The target was an HPt domain-containing protein from Pseudoalteromonadaceae.

Target sequence: MIDNTVFSQLEQDVGPELAKKLLQVYVTESKKVIDNLIDPTKQQEIEINAHSLKSSSLSYGALELGKLCGQIEVKANERQFDSQLSNLISQAEHQSITTFKHAERLINGS

Starting nanobody, numbered sequentially rather than by an antibody scheme: QWQLVESGGGLVQAGGSLRLSCTASGFTVSKTDVGWYRQTAGNEREWVAWILSSGKTLYADSVKGRFTISRDNAKNTVYLQMNSLKPEDTAVYYCAALIPNKPRPRLEAYWGQGTPVTVSS

Co-folded model of the target and the binder:
């Protein structure tokens, strides 16, 4: 879910047209990062992808997705590629579906 | 303490070109989303062009194909190359940056003082 306080402040700061364009870029790029996180051939990239998605998610108010990505980043940094990491990645993918759907409503429905 | 300083504005004939510069201090432009707004007398500021930290660029429809935003990370500077200028491009041009507010999870916008551009017919 996109936090209303964070997104409303962005709209006030840059105007609603640019805010929607920036949020659309966030959604498009973040879907690619999620695809990389769930790809079993890209285990070596998990830490970098999790860090990137954490940072962008916090900036756009995707706070729950950002928190999950922070946990994934820590486990990958510690090289703990275990079932707990796989579970966190699955949770991030599921959370991302809800978050990106909300973001697309903000982009299209306002 | 951050600062954005615009330069390169002036008077130019329609059809001409100008390059605006925005030099940042206090933060790194390659790690921020930076762009340009413009304001005509009696109107609200409108966004013009934006370059994201990733390097992706966005343009307002009114300037697509005529304006190009770029950056020089070594000089901590963002440029707006304005070609095929029209009298309706006459405005004060402002540089702006979206800087993450730590510890709060949001972006904050910061503006420069502006550089005037006049396009004569």
């Amino acid at each position: 879910m996109i936090d209303n306080t964070v997104f409303s402040q962005l709209e006030q700061d840059v105007g609603p047209e640019l805010a929607k364009k920036l949020l659309q870029v966030y959604v498009t790029e973040s879907k690619k990062v999620i695809d990389n996180l769930i790809d079993p051939t890209k285990q070596q990239e998990i830490e970098i992808n999790a860090h990137s998605l954490k940072s962008s998610s916090l900036s756009y108010g995707a706070l729950e997705l950002g928190k999950l990505c922070g946990q994934i980043e820590v486990k990958a940094n510690e090289r703990q590629f275990d079932s707990q990491l796989s579970n966190l990645i699955s949770q991030a993918e599921h959370q991302s579906i809800t978050t990106f759907k909300h973001a697309e409503r903000l982009i299209n429905g306002s | 303490q951050w600062q954005l300083v615009e330069s390169g504005g002036g008077l130019v004939q329609a059809g001409g070109s100008l390059r605006l510069s925005c030099t940042a201090s206090g933060f790194t432009v390659s790690k921020t989303d930076v762009g340009w707004y413009r304001q005509t007398a009696g109107n609200e500021r409108e966004w013009v062009a934006w370059i994201l930290s990733s390097g992706k660029t966005l343009y307002a429809d009114s300037v697509k194909g005529r304006f190009t935003i770029s950056r020089d990370n070594a000089k901590n500077t963002v440029y707006l190359q304005m070609n095929s200028l029209k009298p309706e491009d006459t405005a004060v041009y402002y540089c702006a940056a979206l800087i993450p507010n730590k510890p709060r999870p949001r972006l904050e916008a910061y503006w420069g003082q502006g550089t005037p551009v006049t396009v004569s017919s």

Every structure and binding outcome described here was predicted by computation, and none was measured.

The first design, L52Y/K56R, changed two binder CDR2 residues that both rested against target V25. Binding after these replacements was predicted to be far worse than that of the starting nanobody, which remained the baseline. The variant could not be placed reliably on the target, so its contacts were unknown. Two larger side chains may have crowded the helix around V25, but neither could be blamed individually.

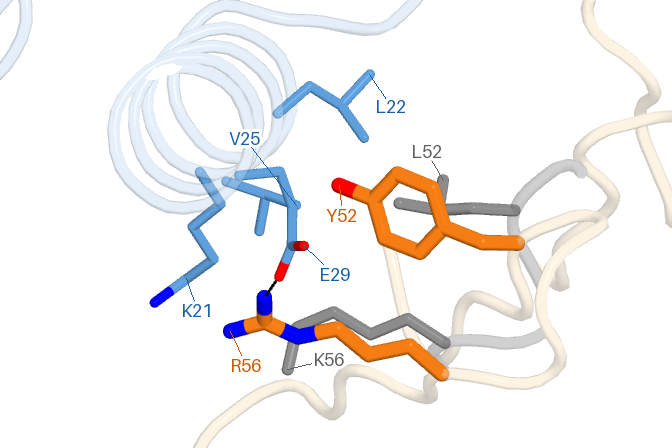
L52Y/K56R near target K21, L22, V25 and E29, with old side chains in gray, new ones in orange and target residues in blue. Dashes in these pictures mark polar contacts in a single prediction; the text goes by what most predictions agree on, which may be fewer bonds.

L58V shortened a binder CDR2 leucine that grazed target L18, K21, L22 and V25. In the model, this variant looked like a much worse binder than the baseline, and no dependable pose emerged. Valine branches closer to the backbone and has less reach, so it may have covered this largely hydrophobic patch poorly.

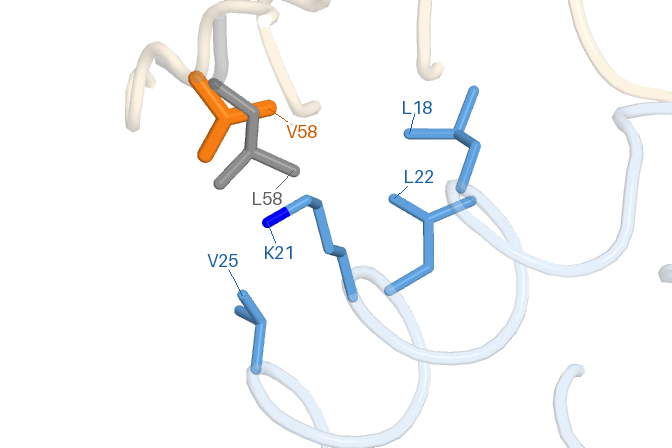
L58V laid onto the earlier pose, beside target L18, K21, L22 and V25.

K56F put an aromatic ring in place of the binder lysine that lay against target V25. Given this replacement, the variant was expected to roughly equal the baseline in binding, and it was not kept. Phenylalanine touched the same valine, apparently offering little beyond what the hydrocarbon stretch of lysine already supplied.

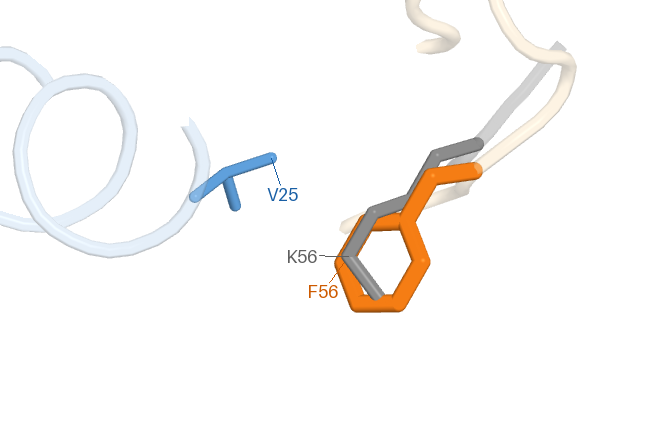
K56F beside target V25.

P103Y changed a binder CDR3 proline that had no consistent contact with the target. In predicted binding, the advantage went to the variant, which became the baseline. The tyrosine made no lasting contact either, so the contacts did not explain the gain. An effect on loop shape was possible, since proline restricts the backbone more than tyrosine does.

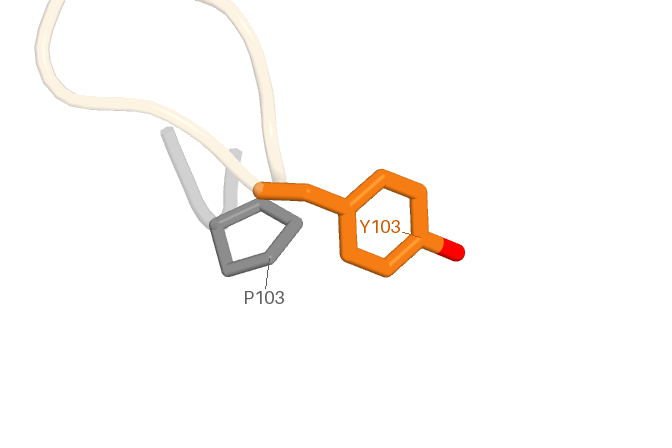
P103Y, with no target residue close enough to be drawn.

D33T/E108P removed two acidic binder residues: D33 in CDR1, which brushed target Y60, and E108 in CDR3, which brushed target D13. Our calculations indicated that the pair strongly disfavored complex formation relative to the baseline, and they gave no trustworthy pose. Proline lacks a backbone NH and might have distorted CDR3, although the loss of D33 could have mattered as much.

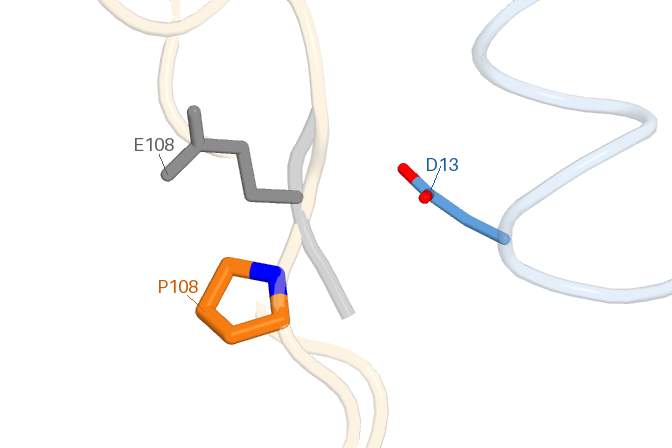
E108P beside target D13.

R106T replaced the binder CDR3 arginine that leaned on target Q9. Predicted binding was far worse than that of the baseline. Threonine met target V6 instead, while binder W47 lost its hydrogen bond to target E17, and binder P105 and L107 came away from target L63 and Y60, respectively. Such scattered losses suggested that a β-branched residue here changed how the whole nanobody sat.

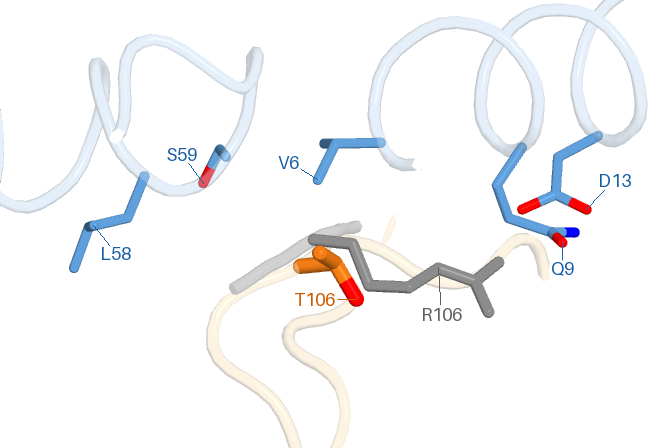
R106T among target V6, Q9, D13, L58 and S59.

R106Y exchanged the same arginine, with its contact to target Q9, for an aromatic residue. The modeled variant looked like a worse binder than the baseline. Like threonine, tyrosine settled against target V6, and the binder again lost the W47 hydrogen bond to target E17 and the L107 contact with target Y60. Reaching V6 from this position seemed to come at the expense of the fit elsewhere.

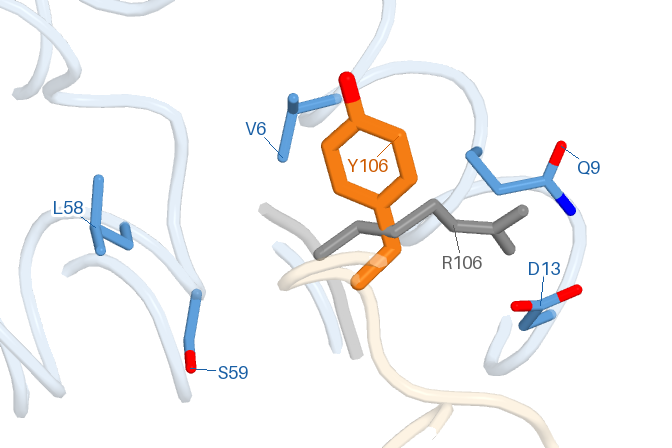
R106Y among target V6, Q9, D13, L58 and S59.

K56T/R106G shortened two basic binder residues, which had touched target V25 and Q9, respectively. Given both replacements, the variant was expected to surpass the baseline in binding by a wide margin, and both were carried forward. T56 stayed against V25 and formed a hydrogen bond to target E29, as did binder S54. G106 made a backbone-to-backbone hydrogen bond with target L58, which binder P105 no longer pressed against. Smaller residues probably let both loops approach more closely, with hydroxyl groups suiting the glutamate, but the credit could not be divided.

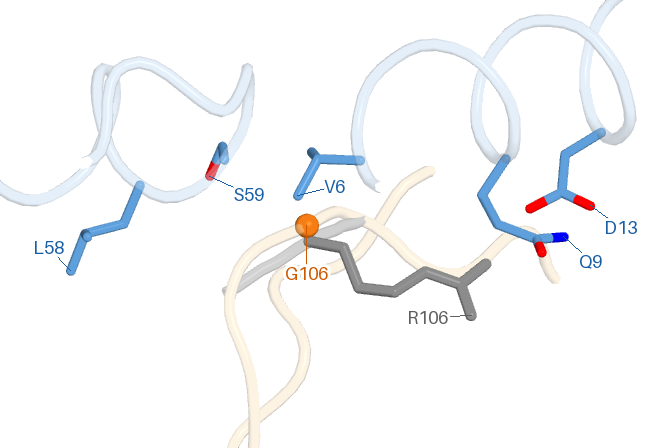
R106G among target V6, Q9, D13, L58 and S59.

L98V trimmed a binder CDR3 leucine that nestled against target L10 and V14. The comparison of predicted binding went heavily in favor of the baseline. Valine only grazed V14, and the hydrogen bond from binder S54 to target E29 also disappeared. The shorter side chain was probably unable to reach far enough into this hydrophobic patch.

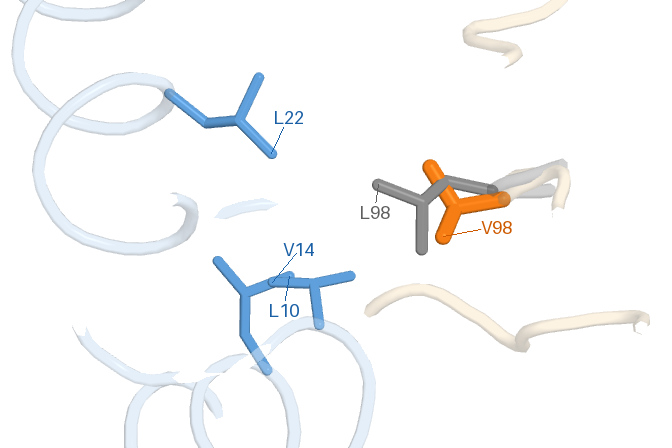
L98V near target L10, V14 and L22.

A109L enlarged a binder CDR3 alanine that sat against target D13. Our calculations indicated that this favored complex formation, and the variant became the baseline. Leucine retained the D13 contact and extended to target V14, although binder framework residue Y37 gave up its own packing there. The longer side chain likely buried more nonpolar surface, enough to outweigh that loss.

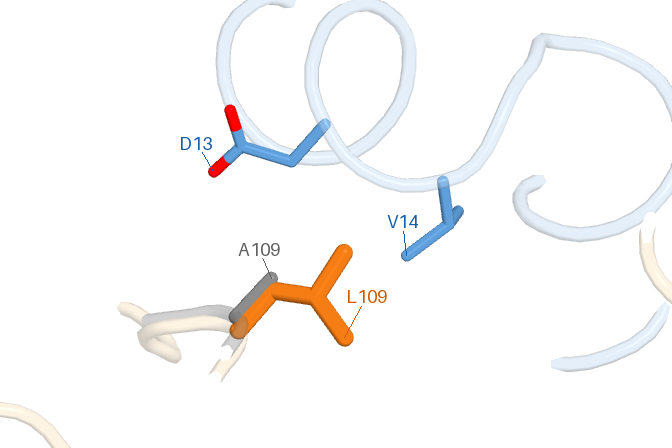
A109L beside target D13 and V14.

T28P altered a binder CDR1 threonine with no regular target contact. Binding afterward was predicted to be on par with that of the baseline, so threonine stayed. Proline also remained clear of the target, and the loop apparently tolerated it without benefit.

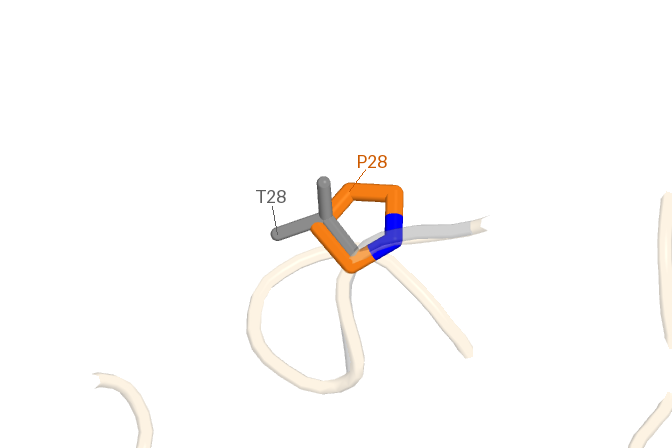
T28P, with no target residue near enough to be shown.

S54N/T56I changed both binder residues that were hydrogen bonded to target E29, with T56 also touching target V25. In the prediction, the variant looked like neither a better nor a worse binder than the baseline, and it was not adopted. Both hydrogen bonds vanished: N54 only skimmed V25 and E29, while I56 lay against both. Added packing may have offset the lost polar contacts.

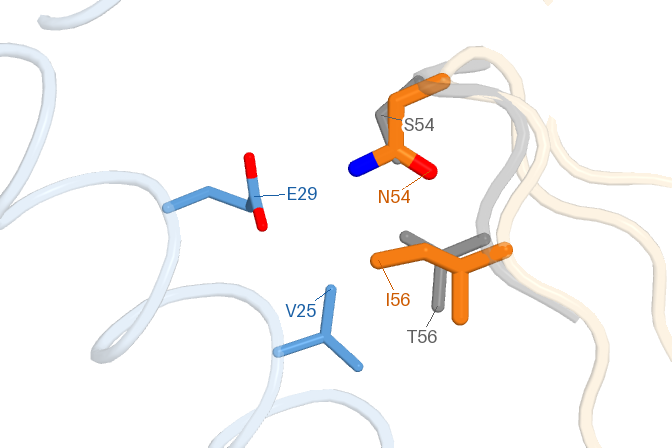
S54N/T56I beside target V25 and E29.

L52K introduced a charge where the binder leucine rested on target L22 and V25. Given this replacement, the variant was expected to fall short of the baseline in binding. Yet lysine kept both contacts and added a hydrogen bond to target Y60, while binder L58 moved against target K21. The cost of stripping water from a charged group in hydrophobic surroundings probably exceeded the value of the new contacts.

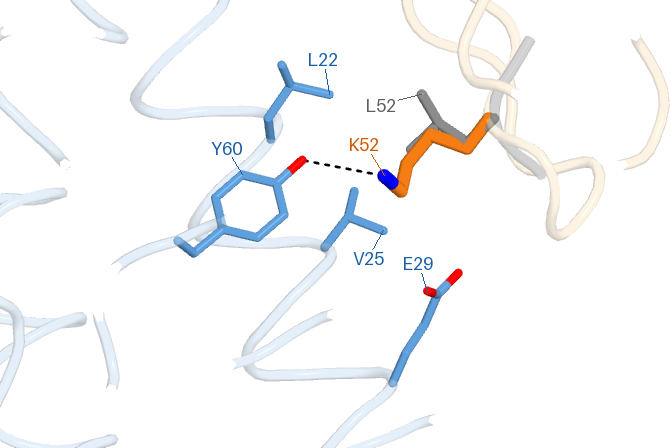
L52K among target L22, V25, E29 and Y60.

L58Q placed a polar amide where the binder leucine lightly met target L18, K21, L22 and V25. The baseline held a large advantage in predicted binding. The nanobody took a different pose, with Q58 touching target G15 and hydrogen bonding to the backbone of target V14 and E17. Glutamine may have suited the original nonpolar patch poorly, and its new bonds did not appear to make up for the changed fit.

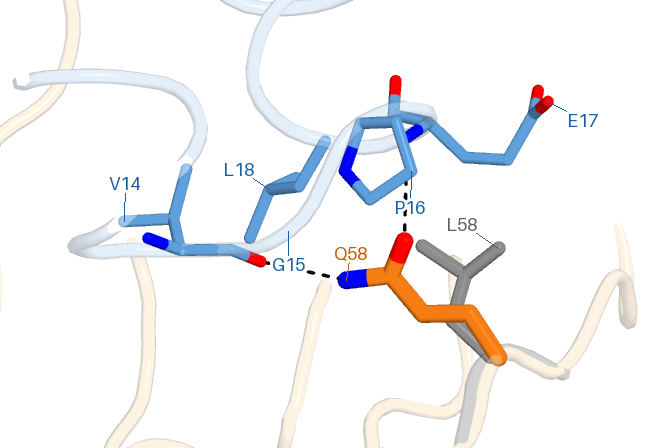
L58Q with the old binder laid onto the new pose, near target V14, G15, P16, E17 and L18.

P105M substituted a long, flexible side chain for the binder CDR3 proline that contacted target L63. Our calculations indicated that this was about neutral toward complex formation, leaving the baseline unchanged. Methionine kept L63 and also reached target D3, V6, L58 and G61. The wider footprint may have been balanced by the cost of ordering a more mobile side chain and backbone.

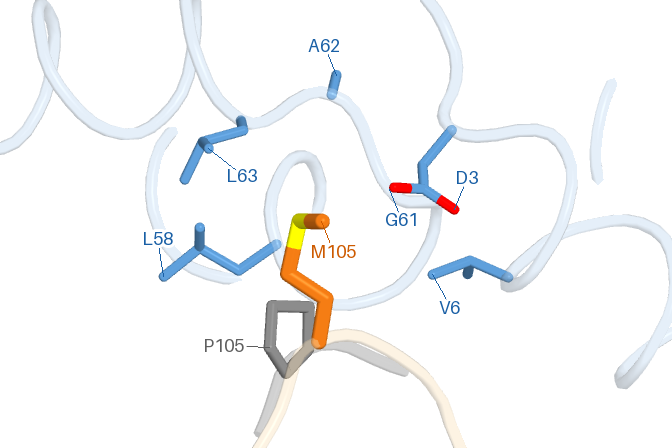
P105M among target D3, V6, L58, G61, A62 and L63.

L52V/G106Y changed the binder leucine lying on target L22 and V25, together with the glycine bonded to the backbone of target L58. Computed binding was worse than that of the baseline. V52 retained only V25, and Y106 traded the backbone bond for packing against target V6 and Q9. Binder L107 lost target Y60, although binder Y37 gained packing on target V14, and binder L58 on target K21 and V25. Either replacement could have been responsible, though the Y60 loss echoed the earlier tyrosine at this position.

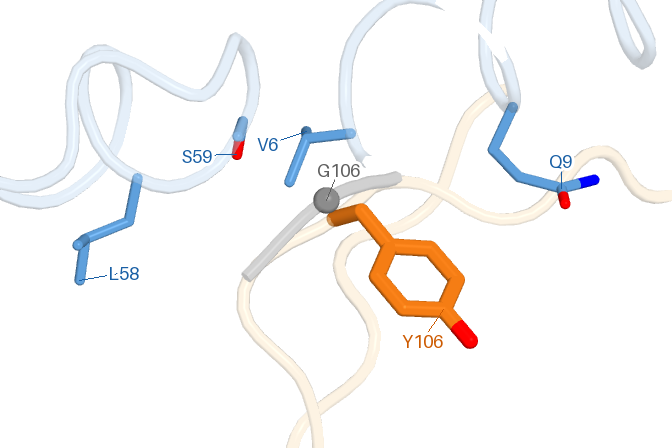
G106Y among target V6, Q9, L58 and S59.

T56K/G106R restored two starting residues. Binder T56 had touched target V25 and bonded to E29, while G106 had bonded to the backbone of target L58. The variant looked like a worse binder than the baseline in the model. K56 kept only the V25 contact, and R106 merely brushed target L58 and S59. Binder P105 regained target L58, but binder D61 came close to the similarly charged target E17. This supported the value of the smaller pair, again without separating their roles.

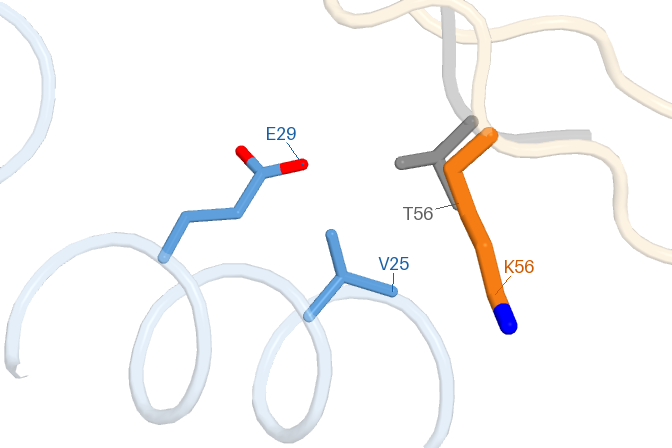
T56K beside target V25 and E29.

L98I swapped the binder leucine resting on target V14 for its isomer. With this replacement, the variant was expected to bind less well than the baseline. Isoleucine made only glancing contact with target V14 and L22, and binder L109 lost its hold on V14. Together with L98V, this suggested that shape mattered as well as hydrophobicity, since both β-branched residues fitted poorly.

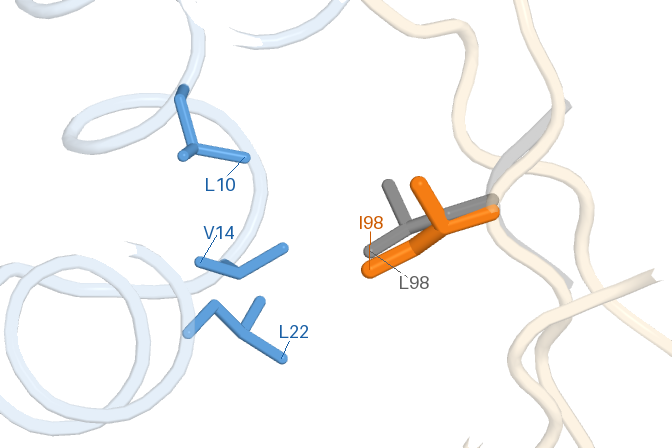
L98I near target L10, V14 and L22.

L58M/P100Y changed two lightly engaged binder residues: L58, beside target L18, K21, L22 and V25, and CDR3 residue P100, beside target S59. In predicted binding, the advantage lay with the baseline by a wide margin. Methionine sat more firmly on K21, L22 and V25, while tyrosine still only grazed S59. These contacts did not account for the decline, and neither replacement was tested alone.

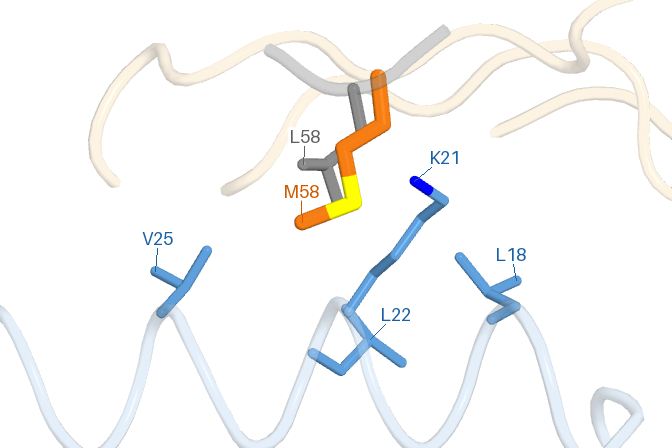
L58M beside target L18, K21, L22 and V25.

The best design overall carried K56T/P103Y/R106G/A109L. It was predicted to bind far better than the starting nanobody, and its interface was modeled with confidence.

Final sequence: QWQLVESGGGLVQAGGSLRLSCTASGFTVSKTDVGWYRQTAGNEREWVAWILSSGTTLYADSVKGRFTISRDNAKNTVYLQMNSLKPEDTAVYYCAALIPNKYRPGLELYWGQGTPVTVSS

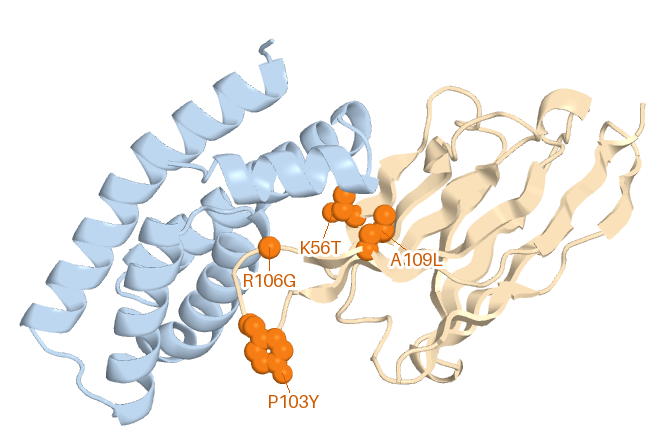
The final complex, with the target in pale blue, the binder in pale orange and side chains that differ from the start as orange spheres.

Overall, the predictions favored a binder that covered the target's hydrophobic helical surface and made hydrogen bonds around it. Three aromatic binder residues, never varied, supplied part of that interface: Y37 bonded to the backbone of target V14, W47 bonded to target E17 while lying on L18 and K21, and W50 rested on target L18. Leucine was favored at binder position 52, against target L22 and V25, and at positions 98 and 109, around target V14. Binder L58 was also worth preserving despite its light contacts.

The predictions further favored threonine at binder position 56 paired with glycine at 106. The former joined S54 in bonding to target E29, although a variant relying on packing there did about as well. The latter bonded to the backbone of target L58, flanked by binder P105 on target L63 and binder L107 on target S59 and Y60. Tyrosine was preferred to proline at binder position 103 without any steady contact.

The binder changes to avoid, according to these predictions, were lysine at 52, valine or glutamine at 58, β-branching at 98, and threonine or tyrosine at 106. Additional contacts were no guarantee of better predicted binding, and they had to be weighed against what changed elsewhere in the interface.